User: The target is a transcriptional activator domain-containing protein from Lentzea.

Target sequence: MCEAEITEVRARYVHNLLALGELRLVTADPVQAWRLADRALRLEPFEPRGHRLALAAALRARNPQRTAETRARVLDSLRQLGVRPDPATEILLRQSVSS

Starting minibinder: MSHAERFREFFRFVRAEVASAEEEEEEEEDDDDDDDDAEIDYEAVVSEGSRLISNGLMSKKEVIEVLKEERGDLSPEVFEELIARFAEAD

This is the structural model for those sequences.
Amino acid sequence: MCEAEITEVRARYVHNLLALGELRLVTADPVQAWRLADRALRLEPFEPRGHRLALAAALRARNPQRTAETRARVLDSLRQLGVRPDPATEILLRQSVSS
Amino acid sequence: MSHAERFREFFRFVRAEVASAEEEEEEEEDDDDDDDDAEIDYEAVVSEGSRLISNGLMSKKEVIEVLKEERGDLSPEVFEELIARFAEAD
């Protein structure tokens, strides 16, 4: 399998993981939603949809350690890209700070 | 590459990723709903195969044939459940 086909397959899997994770969050299973987002981010660490899902899921699960780890992971990715978070990600990042 | 070949590679990729994730988990205290957990492991395959069928890019028979050819080490319970998901896609 050539590299272009591997890249396409990985992207499609990531898309499916994130779609499934968003459904899990809606059906009140934030632990599984986070696991799906974590899986997706291991494959595509800079995907904003994955960042938002992981943050929202960690917050919904009310797990402070996981929330802090997820926040750090997202901020590190944004720093590596040299970009600011989009507005939806920024809201979640603010919510992830201990208040 | 045909859609069947692309789906085959997708399924192989997913099996490898699911197997990797399963090696990391502790299983001792979460025994009561194993069926649901097994289904979530392969829901990405169901979603992708269903998309291909709905868009007319593959037939249900072609999807099932790929799953049978690439079954690998899947348990009979997981494999039969996966096949059943597409048998009901009519």
């Amino acid at each position: 399998m050539c590299e272009a086909e591997i890249t396409e397959v990985r992207a499609r899997y990531v898309h499916n993981l994130l779609a499934l994770g968003e459904l899990r969050l809606v059906t009140a299973d934030p632990v599984q939603a986070w696991r799906l987002a974590d899986r997706a981010l291991r494959l595509e660490p800079f995907e904003p949809r994955g960042h938002r899902l992981a943050l929202a899921a960690a917050l919904r699960a009310r797990n402070p350690q996981r929330t802090a780890e997820t926040r750090a992971r997202v901020l590190d990715s944004l720093r590596q890209l040299g970009v600011r978070p989009d507005p939806a990600t920024e809201i979640l990042l603010r919510q992830s700070v201990s208040s | 590459m045909s859609h069947a070949e692309r789906f085959r590679e997708f399924f192989r990729f997913v099996r490898a990723e699911v197997a990797s994730a399963e090696e990391e988990e502790e299983e001792e205290e979460d025994d009561d709903d194993d069926d649901d957990d097994a289904e979530i492991d392969y829901e990405a395959v169901v979603s992708e195969g269903s998309r291909l069928i709905s868009n007319g890019l593959m037939s249900k028979k072609e999807v099932i044939e790929v799953l049978k050819e690439e079954r690998g080490d899947l348990s009979p319970e997981v494999f039969e459940e996966l096949i059943a998901r597409f048998a009901e896609a009519d």

All structures and binding outcomes here are predictions, with no experiments behind them.

Binder Met1, in a loop, touches target Glu5. Does the M1Q variant bind more tightly or more loosely?

Model: Far more loosely, by prediction. No reliable binding pose emerges, which that contact alone doesn't explain. The parent sequence, meaning the best design so far, stays unchanged.

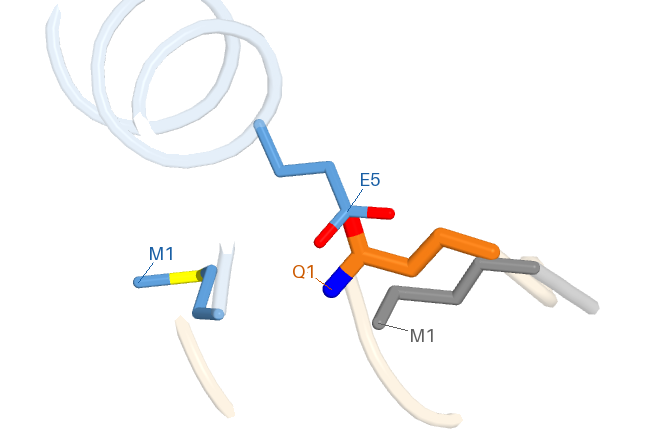
M1Q overlaid on the parent's pose, with the old side chain gray, the new one orange, and target Met1 and Glu5 blue. Only one of the repeated predictions is pictured each time, with dashes for its possible hydrogen bonds; the discussion ignores those that don't recur across predictions.

User: Arg6, in the binder's first helix, forms a salt bridge with target Glu8. Is R6M beneficial?

Model: Yes, it is predicted to help, and it joins the parent sequence. Methionine rests against Glu8, suggesting that flexible, nonpolar packing serves better here than a charge pair.

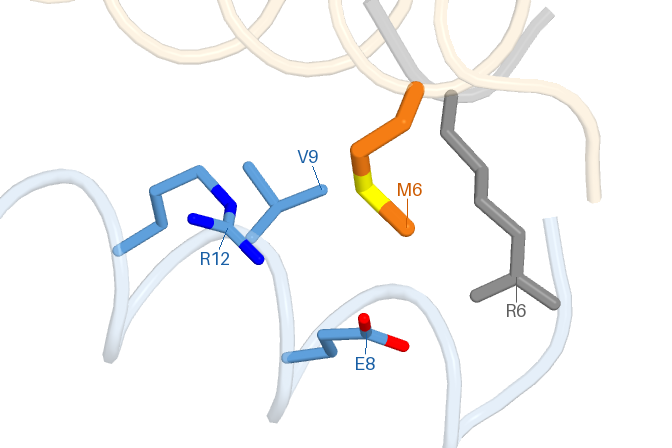
R6M beside target Glu8, Val9 and Arg12.

User: Binder Phe10 contacts target Arg12 and Tyr13, while Asp41, in the second helix, hydrogen-bonds to that tyrosine and pairs with target Arg39. What happens with F10L/D41N?

Model: Predicted binding drops sharply, leaving no dependable pose. Losing the ring, the charge or both could be responsible.

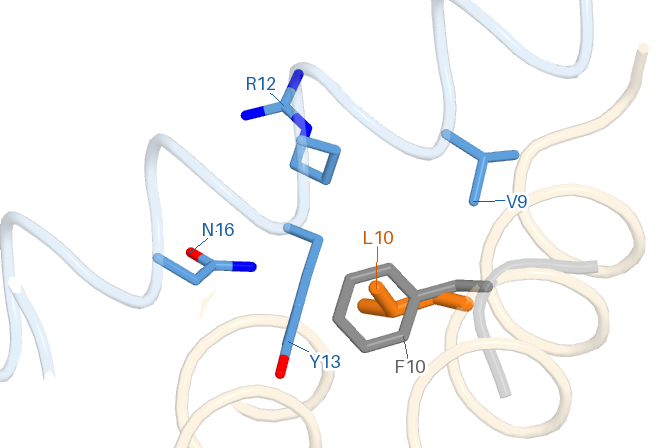
F10L beside target Val9, Arg12, Tyr13 and Asn16.

User: Binder Glu17 lies against target Tyr13 and Leu43, and binder Ala44 meets the same tyrosine. Is E17D/A44H tighter or looser?

Model: Much looser in the model, with no convincing placement. Aspartate may reach too little, or histidine may crowd the interface.

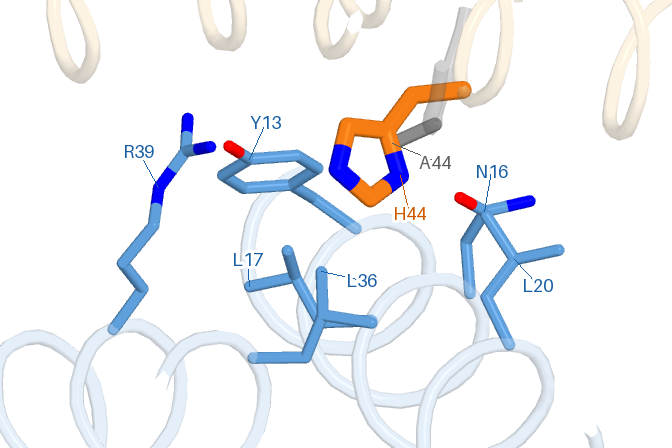
A44H among target Tyr13, Asn16, Leu17 and Leu20.

User: Binder Met6 touches target Glu8, and binder Asp36 grazes target Gln32 and Arg35. Does M6V/D36N help?

Model: No, it is predicted to be very harmful, and the docking becomes uncertain. Valine's short reach and weaker helix preference might matter, but the swaps can't be separated.

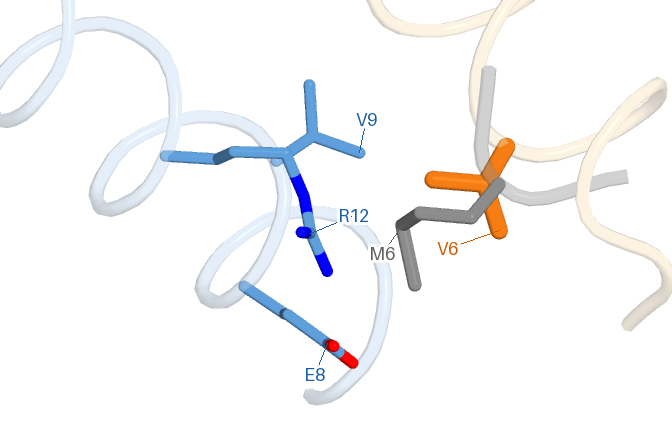
M6V near target Glu8, Val9 and Arg12.

User: Phe13, in the binder's first helix, contacts target Val9, Arg10, Tyr13 and Leu43. What does F13Y do?

Model: Predicted binding increases, and the swap is kept. The ring loses Leu43 but retains its other partners and adds a hydrogen bond to target Arg10. The hydroxyl probably supplies a polar anchor alongside the aromatic packing.

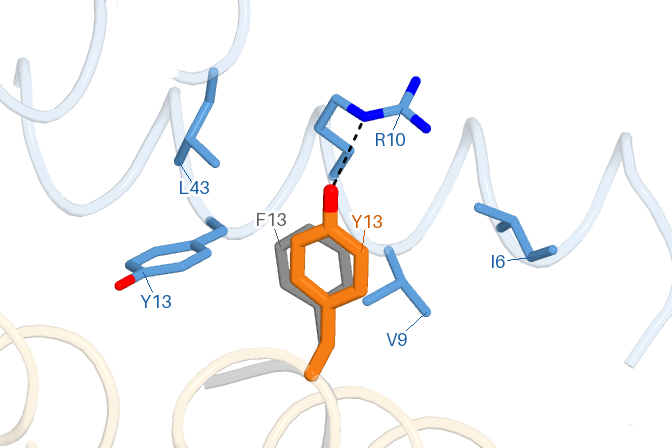
F13Y among target Val9, Arg10, Tyr13 and Leu43.

User: Glu48, in the binder's second helix, has a salt bridge to target Arg12 and a hydrogen bond to target Asn16. Does E48R tighten or loosen binding?

Model: It greatly loosens modelled binding, and no trustworthy pose remains. Reversing the charge likely turns attraction to Arg12 into repulsion.

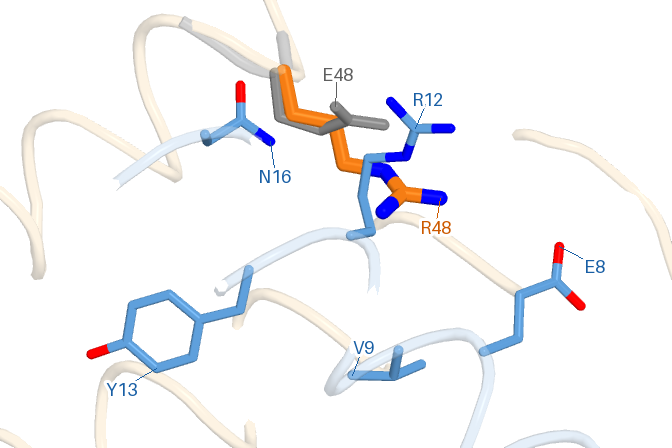
E48R overlaid on the parent's pose, near target Arg12, Tyr13 and Asn16.

User: Binder Glu9 touches target Met1, and binder Glu43 skims target Leu20 and Arg24. Is E9Y/F10V/D41W/E43W beneficial, given that it also replaces Phe10 and Asp41 around target Tyr13?

Model: No, the prediction is far worse, with no settled arrangement. Losing binder Phe10 and Asp41 is a plausible cause, though no swap is isolated.

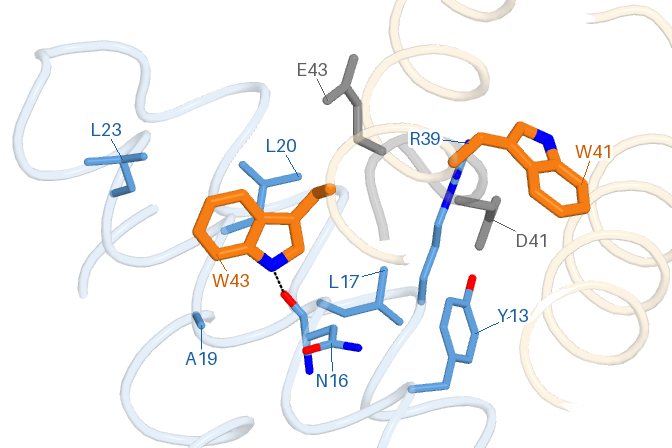
E43W and D41W near target Tyr13, Leu17, Leu20 and Arg39.

User: What happens with E9M alone, at the binder position touching target Met1?

Model: Predicted binding stays about level, so the parent sequence keeps Glu9. Methionine also reaches target Glu5 and Val9, but extra contact need not improve an interface.

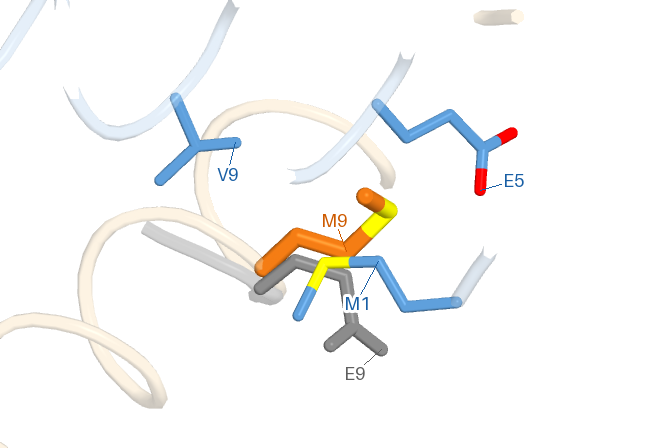
E9M beside target Met1, Glu5 and Val9.

User: E9Y/A21V changes that glutamate and binder Ala21, which brushes target Arg39. Tighter or looser?

Model: Tighter, as computed, and both swaps carry forward. Tyrosine still touches target Met1, while valine sits more fully against Arg39. That packing may explain the gain, but either swap could contribute.

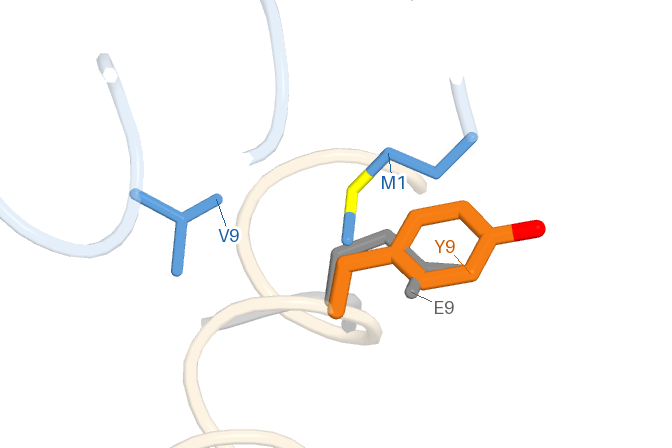
E9Y beside target Met1 and Val9.

User: Binder Glu17 contacts target Tyr13 and Leu43 and has a backbone hydrogen bond with target Arg39. Binder Arg51 sits near the like-charged target Arg12. Is E17Q/R51Y an improvement?

Model: No, it is predicted to be detrimental. Glutamine keeps only target Tyr13, and the new tyrosine hardly reaches Arg12. Binder Asp37 shifts its salt bridge from target Arg35 to Arg39, while binder Asp41 and Ala44 lose some packing. Neutralizing Glu17 may unsettle this arginine-rich region.

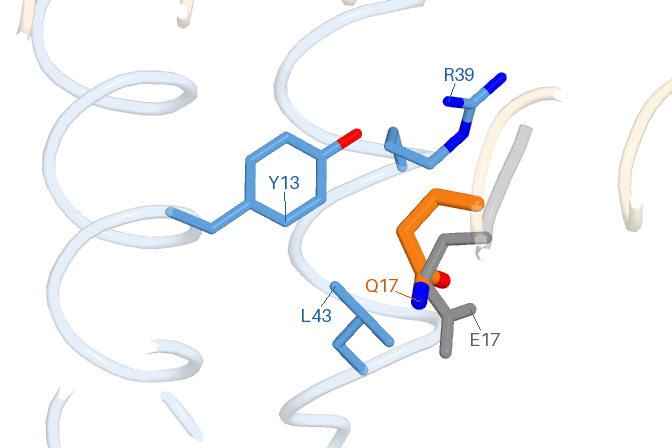
E17Q near target Tyr13, Arg39 and Leu43.

User: Binder Tyr9 touches target Met1, and binder Phe10 lies across target Val9, Arg12 and Tyr13. What follows from Y9W/F10H?

Model: Expected binding falls steeply. Tryptophan adds target Val9, while histidine loses it and hydrogen-bonds to target Asn16. Binder Glu17, Asp41 and Ala44 also lose contacts. A polar ring may be a poor substitute for phenylalanine, although tryptophan could share the blame.

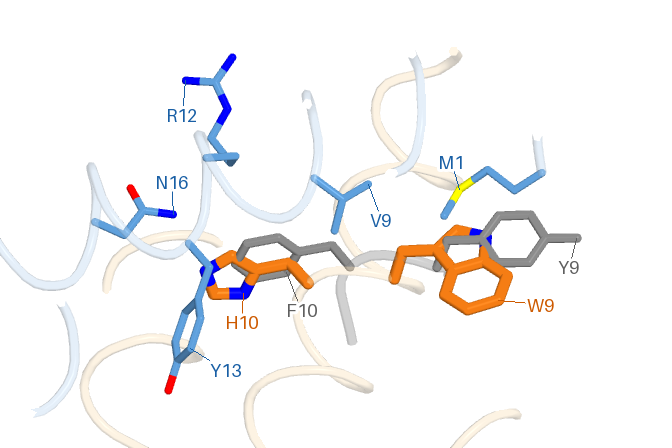
F10H and Y9W among target Met1, Val9, Arg12, Tyr13 and Asn16.

User: Ala44, in the binder's second helix, nestles against target Tyr13 and Leu17. Does A44V bind more tightly or more loosely?

Model: Far more loosely, the model suggests. Valine additionally reaches target Asn16 and Leu20, but binder Ile40 and Asp41 lose packing against target Arg35 and Arg39, respectively. The added bulk probably wedges the helix away.

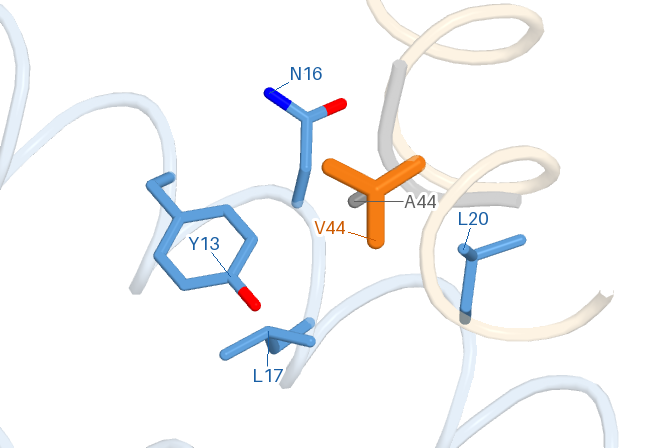
A44V among target Tyr13, Asn16, Leu17 and Leu20.

User: Binder Met1 and Tyr9 touch target Glu5 and Met1, respectively. Binder Val18 grazes target Arg39, and binder Arg51 neighbors target Arg12. Is M1A/Y9L/V18I/R51Y beneficial?

Model: Yes, by prediction, and it becomes the parent sequence. Alanine only brushes target Glu5, which binder Met6 now contacts. Leucine meets target Met1 and Glu5, isoleucine makes no lasting contact, and tyrosine lies against Arg12. Relieving charge repulsion may help, but R51Y also appeared in a losing variant and can't be credited alone.

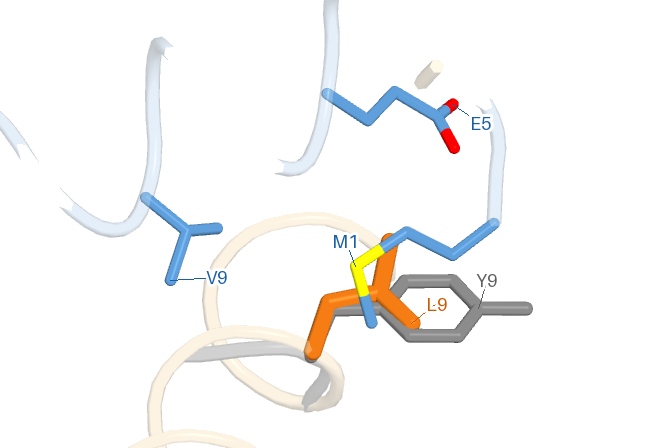
Y9L beside target Met1, Glu5 and Val9.

User: Binder Ala44 still faces target Tyr13 and Leu17. What happens with A44L?

Model: Computed binding decreases greatly. Leucine adds target Asn16, but binder Tyr13 loses its hydrogen bond to target Arg10, and binder Glu17 and Ile40 lose packing. Again, the space seems too tight for a larger residue.

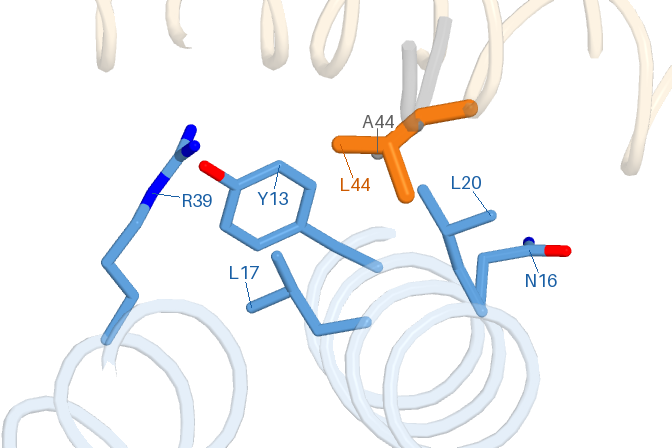
A44L among target Tyr13, Asn16, Leu17 and Leu20.

User: Binder Glu17 and Glu24 form salt bridges with target Arg42, as Asp41 does with target Arg39 and Glu48 with target Arg12. Is E17R/E24Q/D41E/E48L tighter or looser?

Model: Much looser in the prediction, which finds no credible pose. Removing or reversing charges opposite arginines likely hurts, and lengthening Asp41 may too.

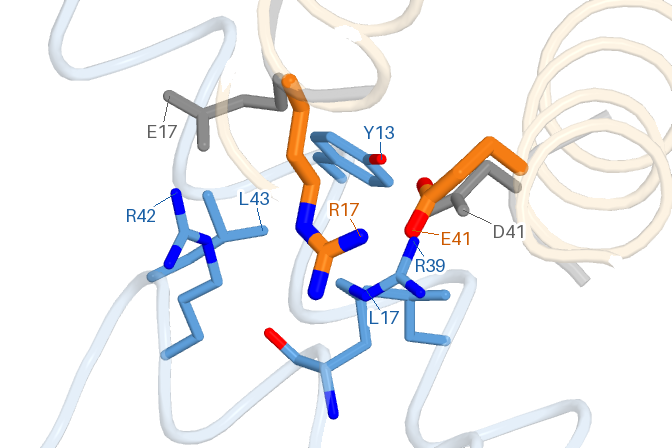
E17R and D41E overlaid on the parent's pose, near target Tyr13, Arg39, Arg42 and Leu43.

User: Which design comes out best, and what does this target want?

Model: The best carries M1A/R6M/E9L/F13Y/V18I/A21V/R51Y: ASHAEMFRLFFRYVRAEIASVEEEEEEEEDDDDDDDDAEIDYEAVVSEGSYLISNGLMSKKEVIEVLKEERGDLSPEVFEELIARFAEAD

Its interface is confidently modelled, and its predicted binding is far better than the starting design's.

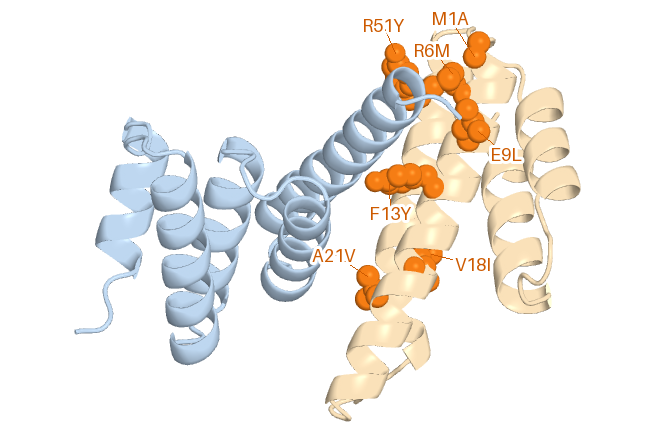
The final complex, with the target pale blue, the binder pale orange and side chains changed from the start as orange spheres.

The predictions favor two helices closing around target Tyr13. On the binder's first helix, they favor methionine at 6, phenylalanine at 10 and a tyrosine at 13 that hydrogen-bonds to target Arg10. Position 9 accepts varied side chains. Binder Val21 and Tyr51 pack against target arginines, though neither was tested alone.

They also favor acids facing those arginines: binder Glu17 and Glu24 opposite target Arg42, Asp41 opposite Arg39, and Glu48 opposite Arg12. On the second helix, position 44 does best as a small alanine. The clearest things to avoid are bulk at 44 and positive charge at 48, along with the unexplained case of glutamine at 1. Combined swaps also caution against giving up binder Phe10, Glu17 or Asp41.